Client: The target is 8-oxo-dGTP diphosphatase from Acholeplasmataceae.

Target sequence: MMNQKTVLIYIEKDNHYLLIHKRKADMNQNKYMGVGGKIEPNETAFDAAIRETYEETGLTIKPIYKGNIYFHSFEYTEQMILFKATEYSGEIKESDEGELTWVPKDKLRDLPMWEGDYYFLAKIDELKPFEMHLYYEGDKLVRVK

Starting minibinder: NELEELVEVIEVIVDFYAEELKAAGNPEKAYEFLKQNLEFFLDQVSGSEYYEELEEVAEEALEEAAEVMEERIEELEEQ

The predicted pose of the binder on its target:
């Protein structure tokens, strides 16, 4: 049973991703990840991607749909709709969500990230949108499908 | 075969946006994003020997999506 639908966006420039370093005391604390958040009632996924990106970065993107990532932790299930963006406008403005950092693609492993993120980032440049299931026990990735 | 695999990429993209169009508060904007996503894909395969066929498949898909968009516009006008 799906508990939550969210969007997840990776903005790319010059072989870097724009990542957010989460500071709030929740399960994502101290992790680096793409920007994103919950899809609101009657909001489409592409509207949520644009809104969340603007709220968190100040940037306006042209989202490219890349697939669905299903996050599983105990009884919790979240569908993360994955987008990439290589075209954007505006100037970066920091928000309360966390600090923004441009990270070279080959330095991702130097950062505290959800282990599953490396799996879908390895596929994000494929032509065909994909589906992936990530199963966690706490911080530990125990299965990828 | 390669053509069938590439056509499937178009179909997956269009299937996603068809559902988005049905729920969109701004169907014209949703249609613009579908078009942008298909253009992004076509640019990535611009060197393919099947490019002209893929372009035609994408144009047909956009025509079908425009019908979904128009139906959504009518729904919003009735509210």
């Amino acid at each position: 049973m799906m508990n939550q639908k969210t969007v997840l966006i990776y903005i790319e420039k010059d072989n870097h991703y724009l990542l957010i370093h989460k500071r709030k005391a929740d399960m994502n604390q101290n992790k680096y990840m793409g920007v994103g958040g919950k899809i609101e009632p009657n909001e489409t996924a592409f509207d949520a991607a644009i809104r969340e990106t603007y709220e968190e970065t100040g940037l306006t993107i042209k989202p490219i749909y890349k697939g669905n990532i299903y996050f599983h932790s105990f009884e919790y299930t979240e569908q993360m709709i994955l987008f990439k963006a290589t075209e954007y406008s505006g100037e970066i403005k920091e928000s309360d969500e966390g600090e923004l950092t441009w990270v070279p693609k080959d330095k991702l492993r130097d950062l505290p990230m959800w282990e599953g993120d490396y799996y879908f980032l390895a596929k994000i440049d494929e032509l065909k949108p994909f589906e992936m299931h990530l199963y966690y026990e706490g911080d530990k990735l125990v299965r990828v499908k | 075969n390669e053509l069938e695999e590439l056509v499937e990429v178009i179909e997956v993209i269009v299937d996603f946006y068809a559902e988005e169009l049905k729920a969109a508060g701004n169907p014209e904007k949703a249609y613009e994003f579908l078009k942008q996503n298909l253009e992004f894909f076509l640019d990535q395969v611009s060197g393919s020997e099947y490019y002209e066929e893929l372009e035609e498949v994408a144009e047909e898909a956009l025509e079908e999506a425009a019908e979904v968009m128009e139906e959504r516009i009518e729904e919003l006008e009735e509210q």

Consultant: All structures and outcomes here are computed predictions, with no experimental testing behind them.

Client: The first candidate puts isoleucine in place of the binder's Phe16, and tyrosine in place of both Phe41 and Gln44. How does it fare?

Consultant: It is a far poorer predicted binder, and the starting design remains the incumbent. Originally Phe16, on the binder's first helix, nestles among the target's Ala45, Tyr65, Ile81 and Phe83, while Phe41 and Gln44, on the second, meet the target's Leu127. The candidate cannot be placed reliably on the target, so its contacts are unknown and no single edit can be blamed.

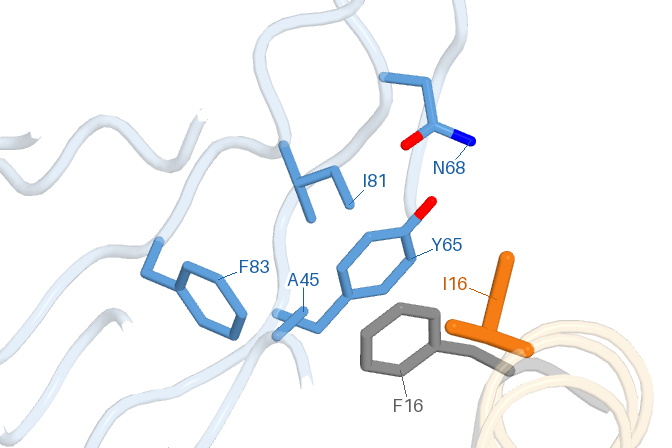
Isoleucine in place of Phe16 near the target's Tyr65, Ile81 and Phe83, with the old side chain gray, the new one orange and target residues blue. Only one of the repeated predictions is pictured each time, with dashes for its possible hydrogen bonds; only those that persist from model to model count as bonds in the text.

Client: What about tryptophan in place of Gln44, alone?

Consultant: That gives a far poorer predicted binder. Both side chains lie against the target's Leu127, so the contacts don't explain the drop. Perhaps the large, rigid ring is hard to accommodate beside that loop.

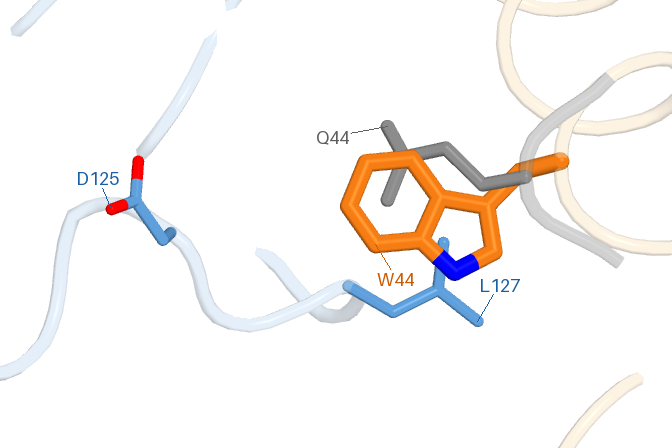
Tryptophan in place of Gln44, beside the target's Asp125 and Leu127.

Client: And leucine in place of Phe33, tyrosine in place of Phe40 and arginine in place of Gln44?

Consultant: This is a better predicted binder and becomes the incumbent, with all three second-helix edits carried forward. Leu33 keeps the phenylalanine's contacts with the target's Phe46 and Pro63 but gives up Ile50. Tyr40 rests on the target's Ile64, as Phe40 does. Arg44 still meets Leu127 and adds a hydrogen bond to the target's Asp125 backbone, though it sits near the similarly charged Lys66. This candidate alone can't show which edit helps.

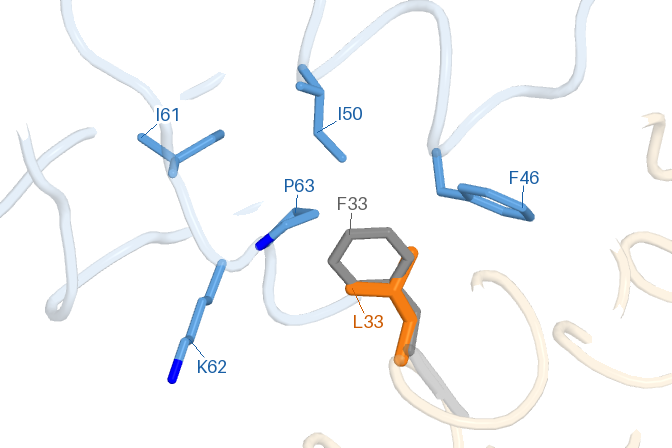
Leucine in place of Phe33, near the target's Phe46, Ile50 and Pro63.

Client: How about arginine in place of Lys29?

Consultant: It is a comparable predicted binder, so Lys29 stays. From the second helix, either residue forms a salt bridge with the target's Asp47, which suggests the two positive groups are interchangeable here.

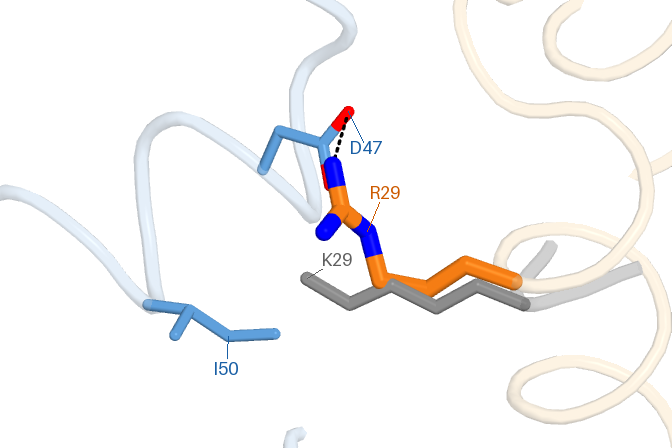
Arginine in place of Lys29, with the target's Asp47 and Ile50.

Client: What happens with aspartate in place of Val9?

Consultant: The result is a far poorer predicted binder, and the edit is dropped. Val9, on the first helix, touches the target's Leu127 and Lys128; aspartate retains only Lys128. The binder's Glu8 also stops packing against Lys128, and Lys29 loses its salt bridge. A charged group is costly to shield from water, so the likely problem is putting one against a greasy leucine.

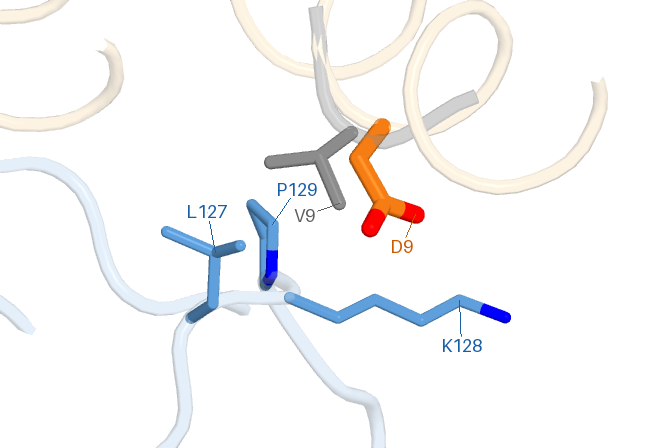
Aspartate in place of Val9, near the target's Leu127, Lys128 and Pro129.

Client: And isoleucine in place of Ala30?

Consultant: As a predicted binder it is about level with the incumbent, which stands. Both residues reach the target's Phe46 from the second helix. The binder's Tyr17 gains contact with Tyr65, and Leu33 with Lys62. However, Val9 leaves the target's Leu127, Lys29 loses its salt bridge, and Asn37 loses a hydrogen bond to the target's Pro63 backbone. The gains and losses may cancel.

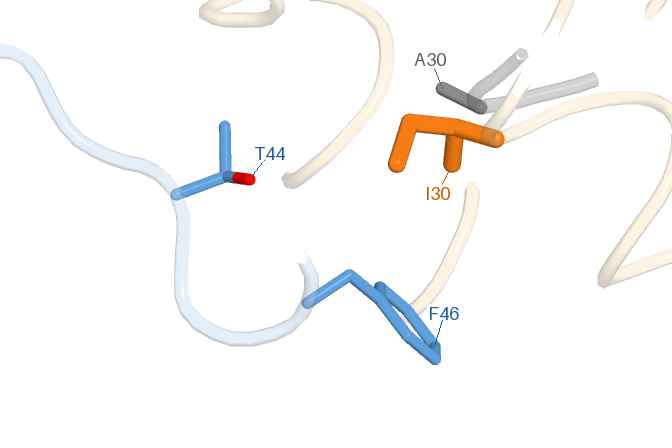
Isoleucine in place of Ala30, beside the target's Thr44 and Phe46.

Client: Consider tyrosine in place of Glu8, phenylalanine in place of Val12 and glutamine in place of Glu20.

Consultant: Together these first-helix edits make a far poorer predicted binder, and none is kept. Tyr8 touches the target's Lys128 but cannot form the glutamate's salt bridge. Phe12, like valine, meets Pro129. Glu20 hydrogen-bonds to the backbone of the target's Ala45 and Phe46, whereas Gln20 holds only the Ala45 bond. The binder's Val9 and Phe41 also part from Leu127. Any of these losses could contribute.

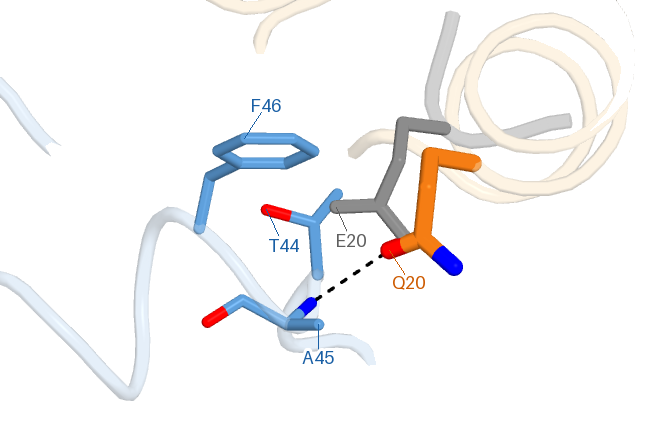
Glutamine in place of Glu20, by the target's Thr44, Ala45 and Phe46.

Client: What does aspartate in place of Glu32 do?

Consultant: It leaves an essentially equivalent predicted binder, so Glu32 stays. Neither residue engages the target consistently from this second-helix position, and the charge is the same, so little change is to be expected.

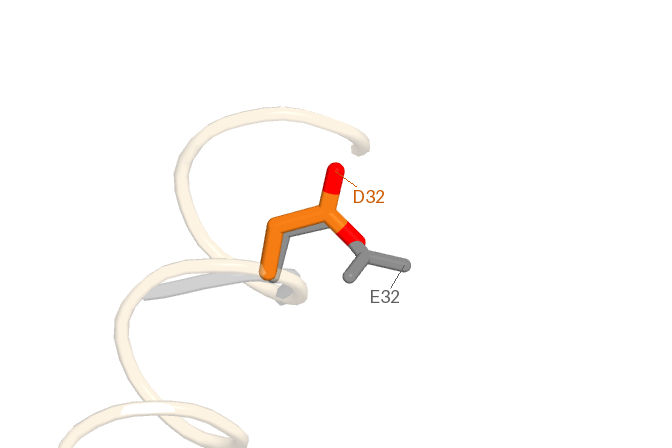
Aspartate in place of Glu32, with no target residue close enough to be drawn.

Client: How about alanine in place of Leu6, methionine in place of Asn37 and asparagine in place of Arg44?

Consultant: This candidate is a far poorer predicted binder and is set aside. Ala6 loses the leucine's faint contact with the target's Leu127. Met37 still touches Ile64 but lacks the amide with which Asn37 bonds to the target's backbone at Pro63 and Tyr65. Asn44 keeps Leu127 and loses the Asp125 bond. Elsewhere, the binder's Val9 and Val45 leave Leu127, and Glu20 loses its bond to Phe46. Unsatisfied backbone groups are a plausible cost, though no edit is isolated.

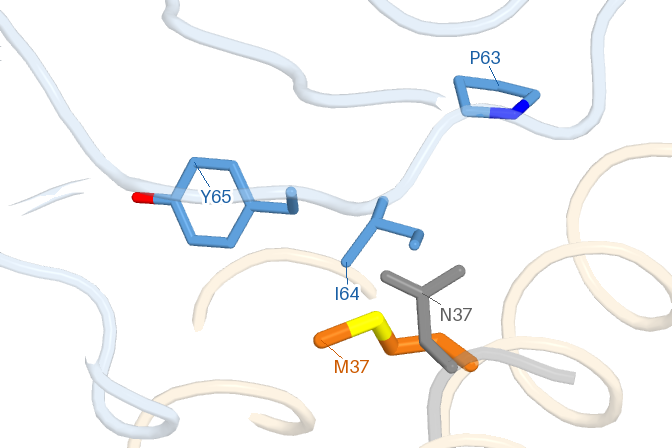
Methionine in place of Asn37, alongside the target's Pro63, Ile64 and Tyr65.

Client: And leucine in place of both Phe16 and Glu20, with lysine in place of Arg44?

Consultant: A far poorer predicted binder results, so the incumbent holds. Leu16 touches the target's Phe46 and Tyr65 but no longer reaches Ile81 or Phe83. Leu20 keeps only a nonpolar contact with Phe46, without the backbone hydrogen bonds. Lys44 meets Leu127 but not Asp125, and the binder's Ile13 leaves Pro129. Poorer filling of the hydrophobic patch and lost polar anchoring may both matter.

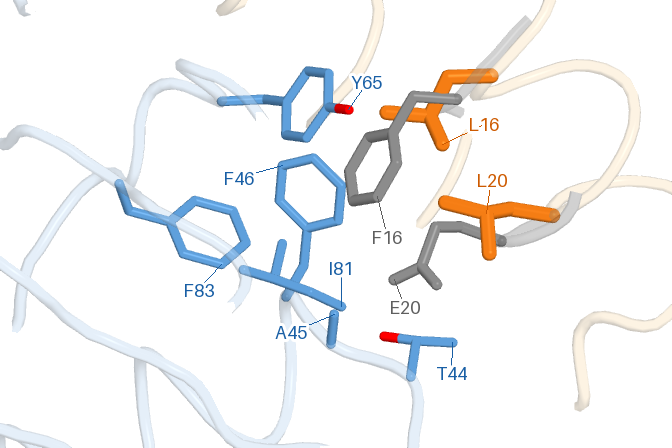
Leucine in place of both Phe16 and Glu20, near the target's Ala45, Phe46, Tyr65, Ile81 and Phe83.

Client: What about phenylalanine in place of Tyr17, aspartate in place of Glu20 and asparagine in place of Arg44?

Consultant: That is a poorer predicted binder, and the edits are discarded. Phe17 preserves the contact with the target's Phe46. Asp20 keeps the charge but touches only Thr44, apparently too short to reach the backbone at Ala45 and Phe46. Asn44 lacks the Asp125 bond, and the binder's Phe41 leaves Leu127. New contacts, between Asn37 and the target's Phe46 and between Tyr40 and its Lys84, evidently don't compensate.

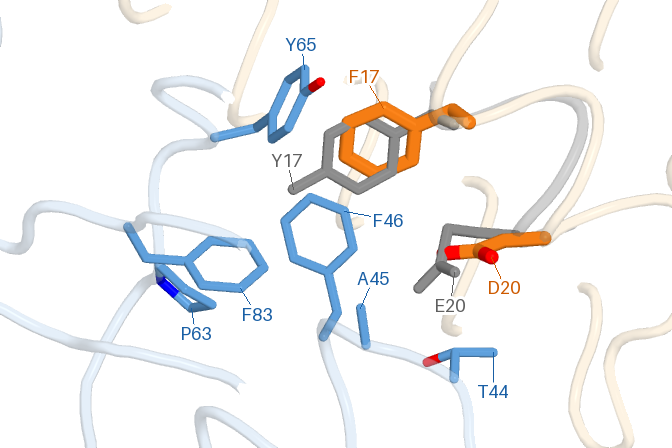
Aspartate in place of Glu20 and phenylalanine in place of Tyr17, near the target's Thr44, Ala45 and Phe46.

Client: What if glutamine goes back in place of Arg44?

Consultant: It is an equally good predicted binder, or close to it, and Arg44 stays. Glutamine keeps the target's Leu127 while shedding both the Asp125 bond and the like-charge approach to Lys66, which may offset each other. This suggests the earlier gain comes from Leu33, Tyr40 or both.

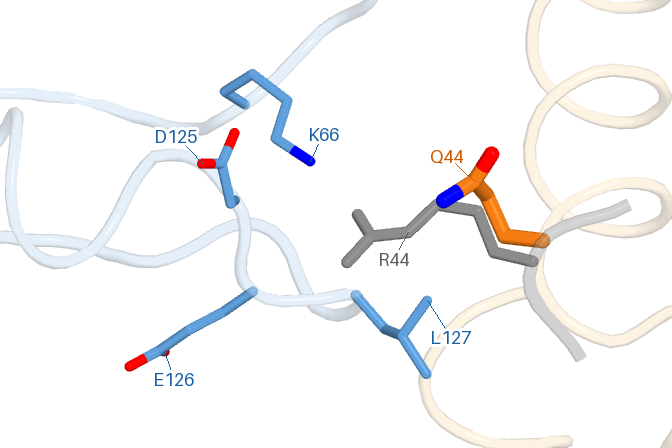
Glutamine in place of Arg44, with the target's Lys66, Asp125 and Leu127.

Client: Consider phenylalanine in place of both Leu6 and Tyr17, with arginine in place of Glu20.

Consultant: The combination is a far poorer predicted binder and isn't kept. Phe6 meets the target's Leu127 more fully, and Phe17 adds Tyr65 to its Phe46 contact. Arg20 touches Thr44 and Phe46 but makes no backbone hydrogen bonds. The target's Ala45 and Phe46 begin a helix, where free backbone NH groups generally favor a negative partner, so charge reversal is a reasonable but unproven suspect.

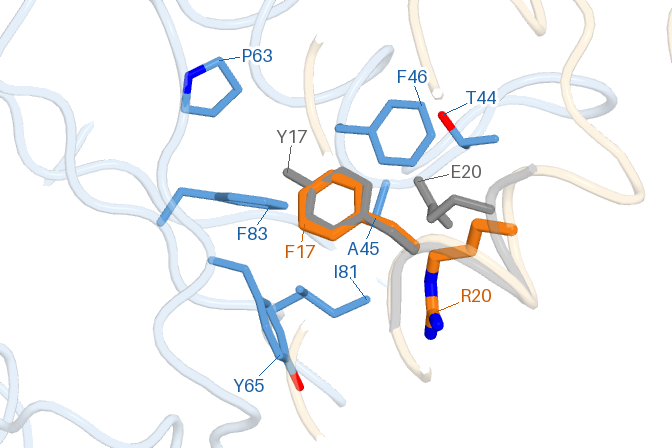
Arginine in place of Glu20 and phenylalanine in place of Tyr17, near the target's Thr44, Ala45, Phe46 and Tyr65.

Client: And valine in place of both Leu33 and Gln36, with tyrosine in place of Arg44?

Consultant: Those yield a poorer predicted binder, leaving the incumbent unchanged. The shorter Val33 only grazes the target's Phe46 and Pro63, while Val36 keeps the glutamine's contact with Lys62. Tyr44 meets Leu127 without bonding to Asp125, and the binder's Val45 loses Leu127. Looser packing may be responsible, as may valine's modest tendency to form helices.

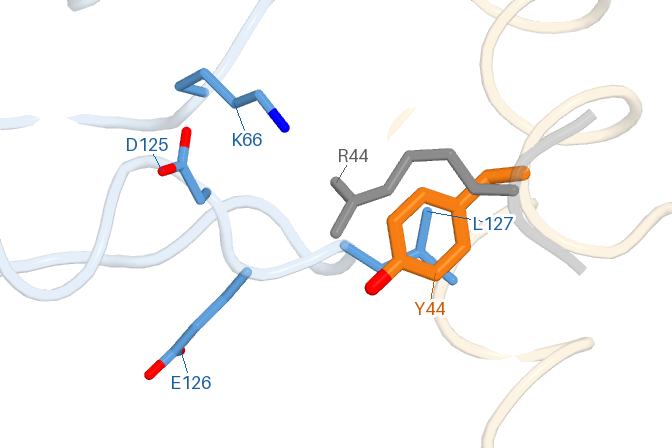
Tyrosine in place of Arg44, near the target's Lys66, Asp125 and Leu127.

Client: How does isoleucine in place of Ala23 fare?

Consultant: It is a better predicted binder and takes over as the incumbent. Ala23, late in the first helix, scarcely reaches the target's Thr44, whereas isoleucine settles against it. The longer nonpolar side chain probably extends the packed surface next to where Glu20 anchors.

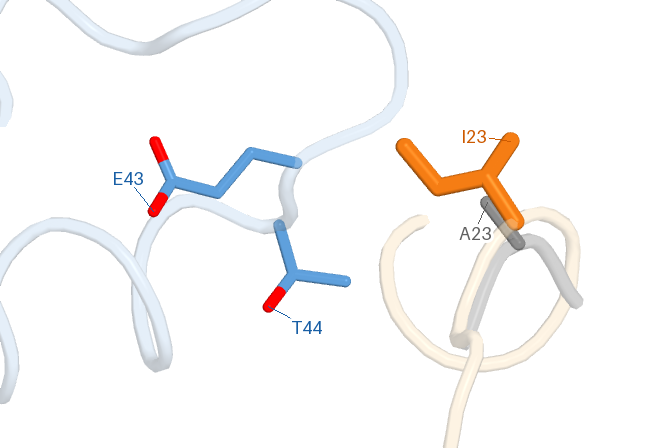
Isoleucine in place of Ala23, beside the target's Glu43 and Thr44.

Client: And threonine in place of Val12?

Consultant: The candidate is a similar predicted binder, so Val12 remains. Threonine has nearly the shape of valine and keeps the contact with the target's Pro129, where its hydroxyl seems to be tolerated.

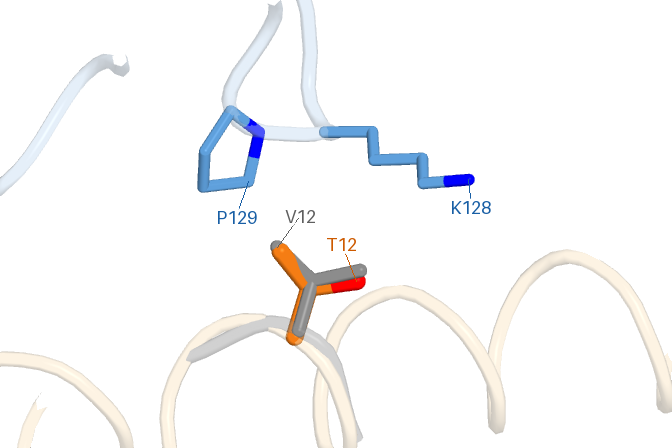
Threonine in place of Val12, by the target's Lys128 and Pro129.

Client: What about threonine in place of Val12, isoleucine in place of Ala30 and tyrosine in place of Gln36?

Consultant: That makes neither a better nor a poorer predicted binder, and none is adopted. Thr12 still meets the target's Pro129. Ile30 reaches Thr44 and Phe46, where this incumbent's alanine has no lasting contact. Tyr36 keeps Lys62, adds Ile64 and Glu87, and hydrogen-bonds to the latter. The contacts don't explain why this broader interface brings no gain.

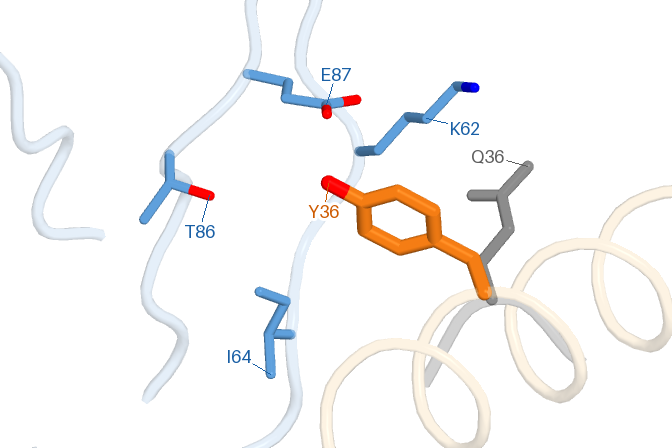
Tyrosine in place of Gln36, among the target's Lys62, Ile64 and Glu87.

Client: And aspartate in place of Glu8, asparagine in place of Asp43 and glycine in place of Ala61?

Consultant: This is much the same as a predicted binder, so the incumbent stays. Asp8 packs less against the target's Lys128 but preserves the salt bridge. Binder positions 43 and 61, on the second and third helices, don't engage the target before or after. The binder's Ala30 gains contact with Phe46 as Phe16 loses it, and Asn37 drops its Pro63 bond, with little apparent net effect.

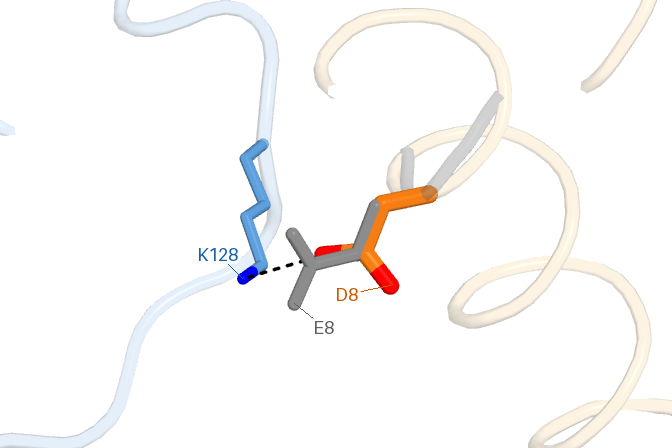
Aspartate in place of Glu8, next to the target's Lys128.

Client: Which design is best overall?

Consultant: The one with isoleucine in place of Ala23, leucine in place of Phe33, tyrosine in place of Phe40 and arginine in place of Gln44. It is a better predicted binder than the start, with a confidently modelled interface.

Final sequence: NELEELVEVIEVIVDFYAEELKIAGNPEKAYELLKQNLEYFLDRVSGSEYYEELEEVAEEALEEAAEVMEERIEELEEQ

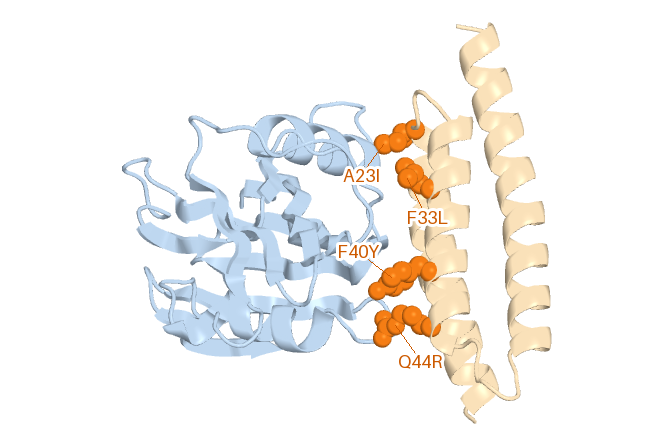
The whole final complex, with the target pale blue, the binder pale orange and side chains that differ from the start as orange spheres.

Client: What does this target want from a binder?

Consultant: The predictions favor two helices combining nonpolar packing with hydrogen bonds to the target's backbone. On the binder, keep an aromatic Phe16 against the target's Tyr65, Ile81 and Phe83, Glu20 at the Ala45 and Phe46 backbone, and Asn37 at the Pro63 and Tyr65 backbone. Every candidate altering one of these is a poorer predicted binder, although each carries other edits too.

The clearest single-edit lessons are a nonpolar residue such as valine at binder position 9, facing the target's Leu127, and isoleucine at 23, against Thr44. Leu33 and Tyr40 are favored as a pair. Binder position 44 accepts glutamine or arginine, 29 either lysine or arginine, 12 valine or threonine, and 8 apparently either acidic residue.

The predictions argue against aspartate at 9 and tryptophan at 44 and, less directly, against shrinking 16 or 33 or giving up the backbone hydrogen bonds at 20 and 37. Extra bulk at 30 and 36 brings no predicted benefit, even when it adds contacts.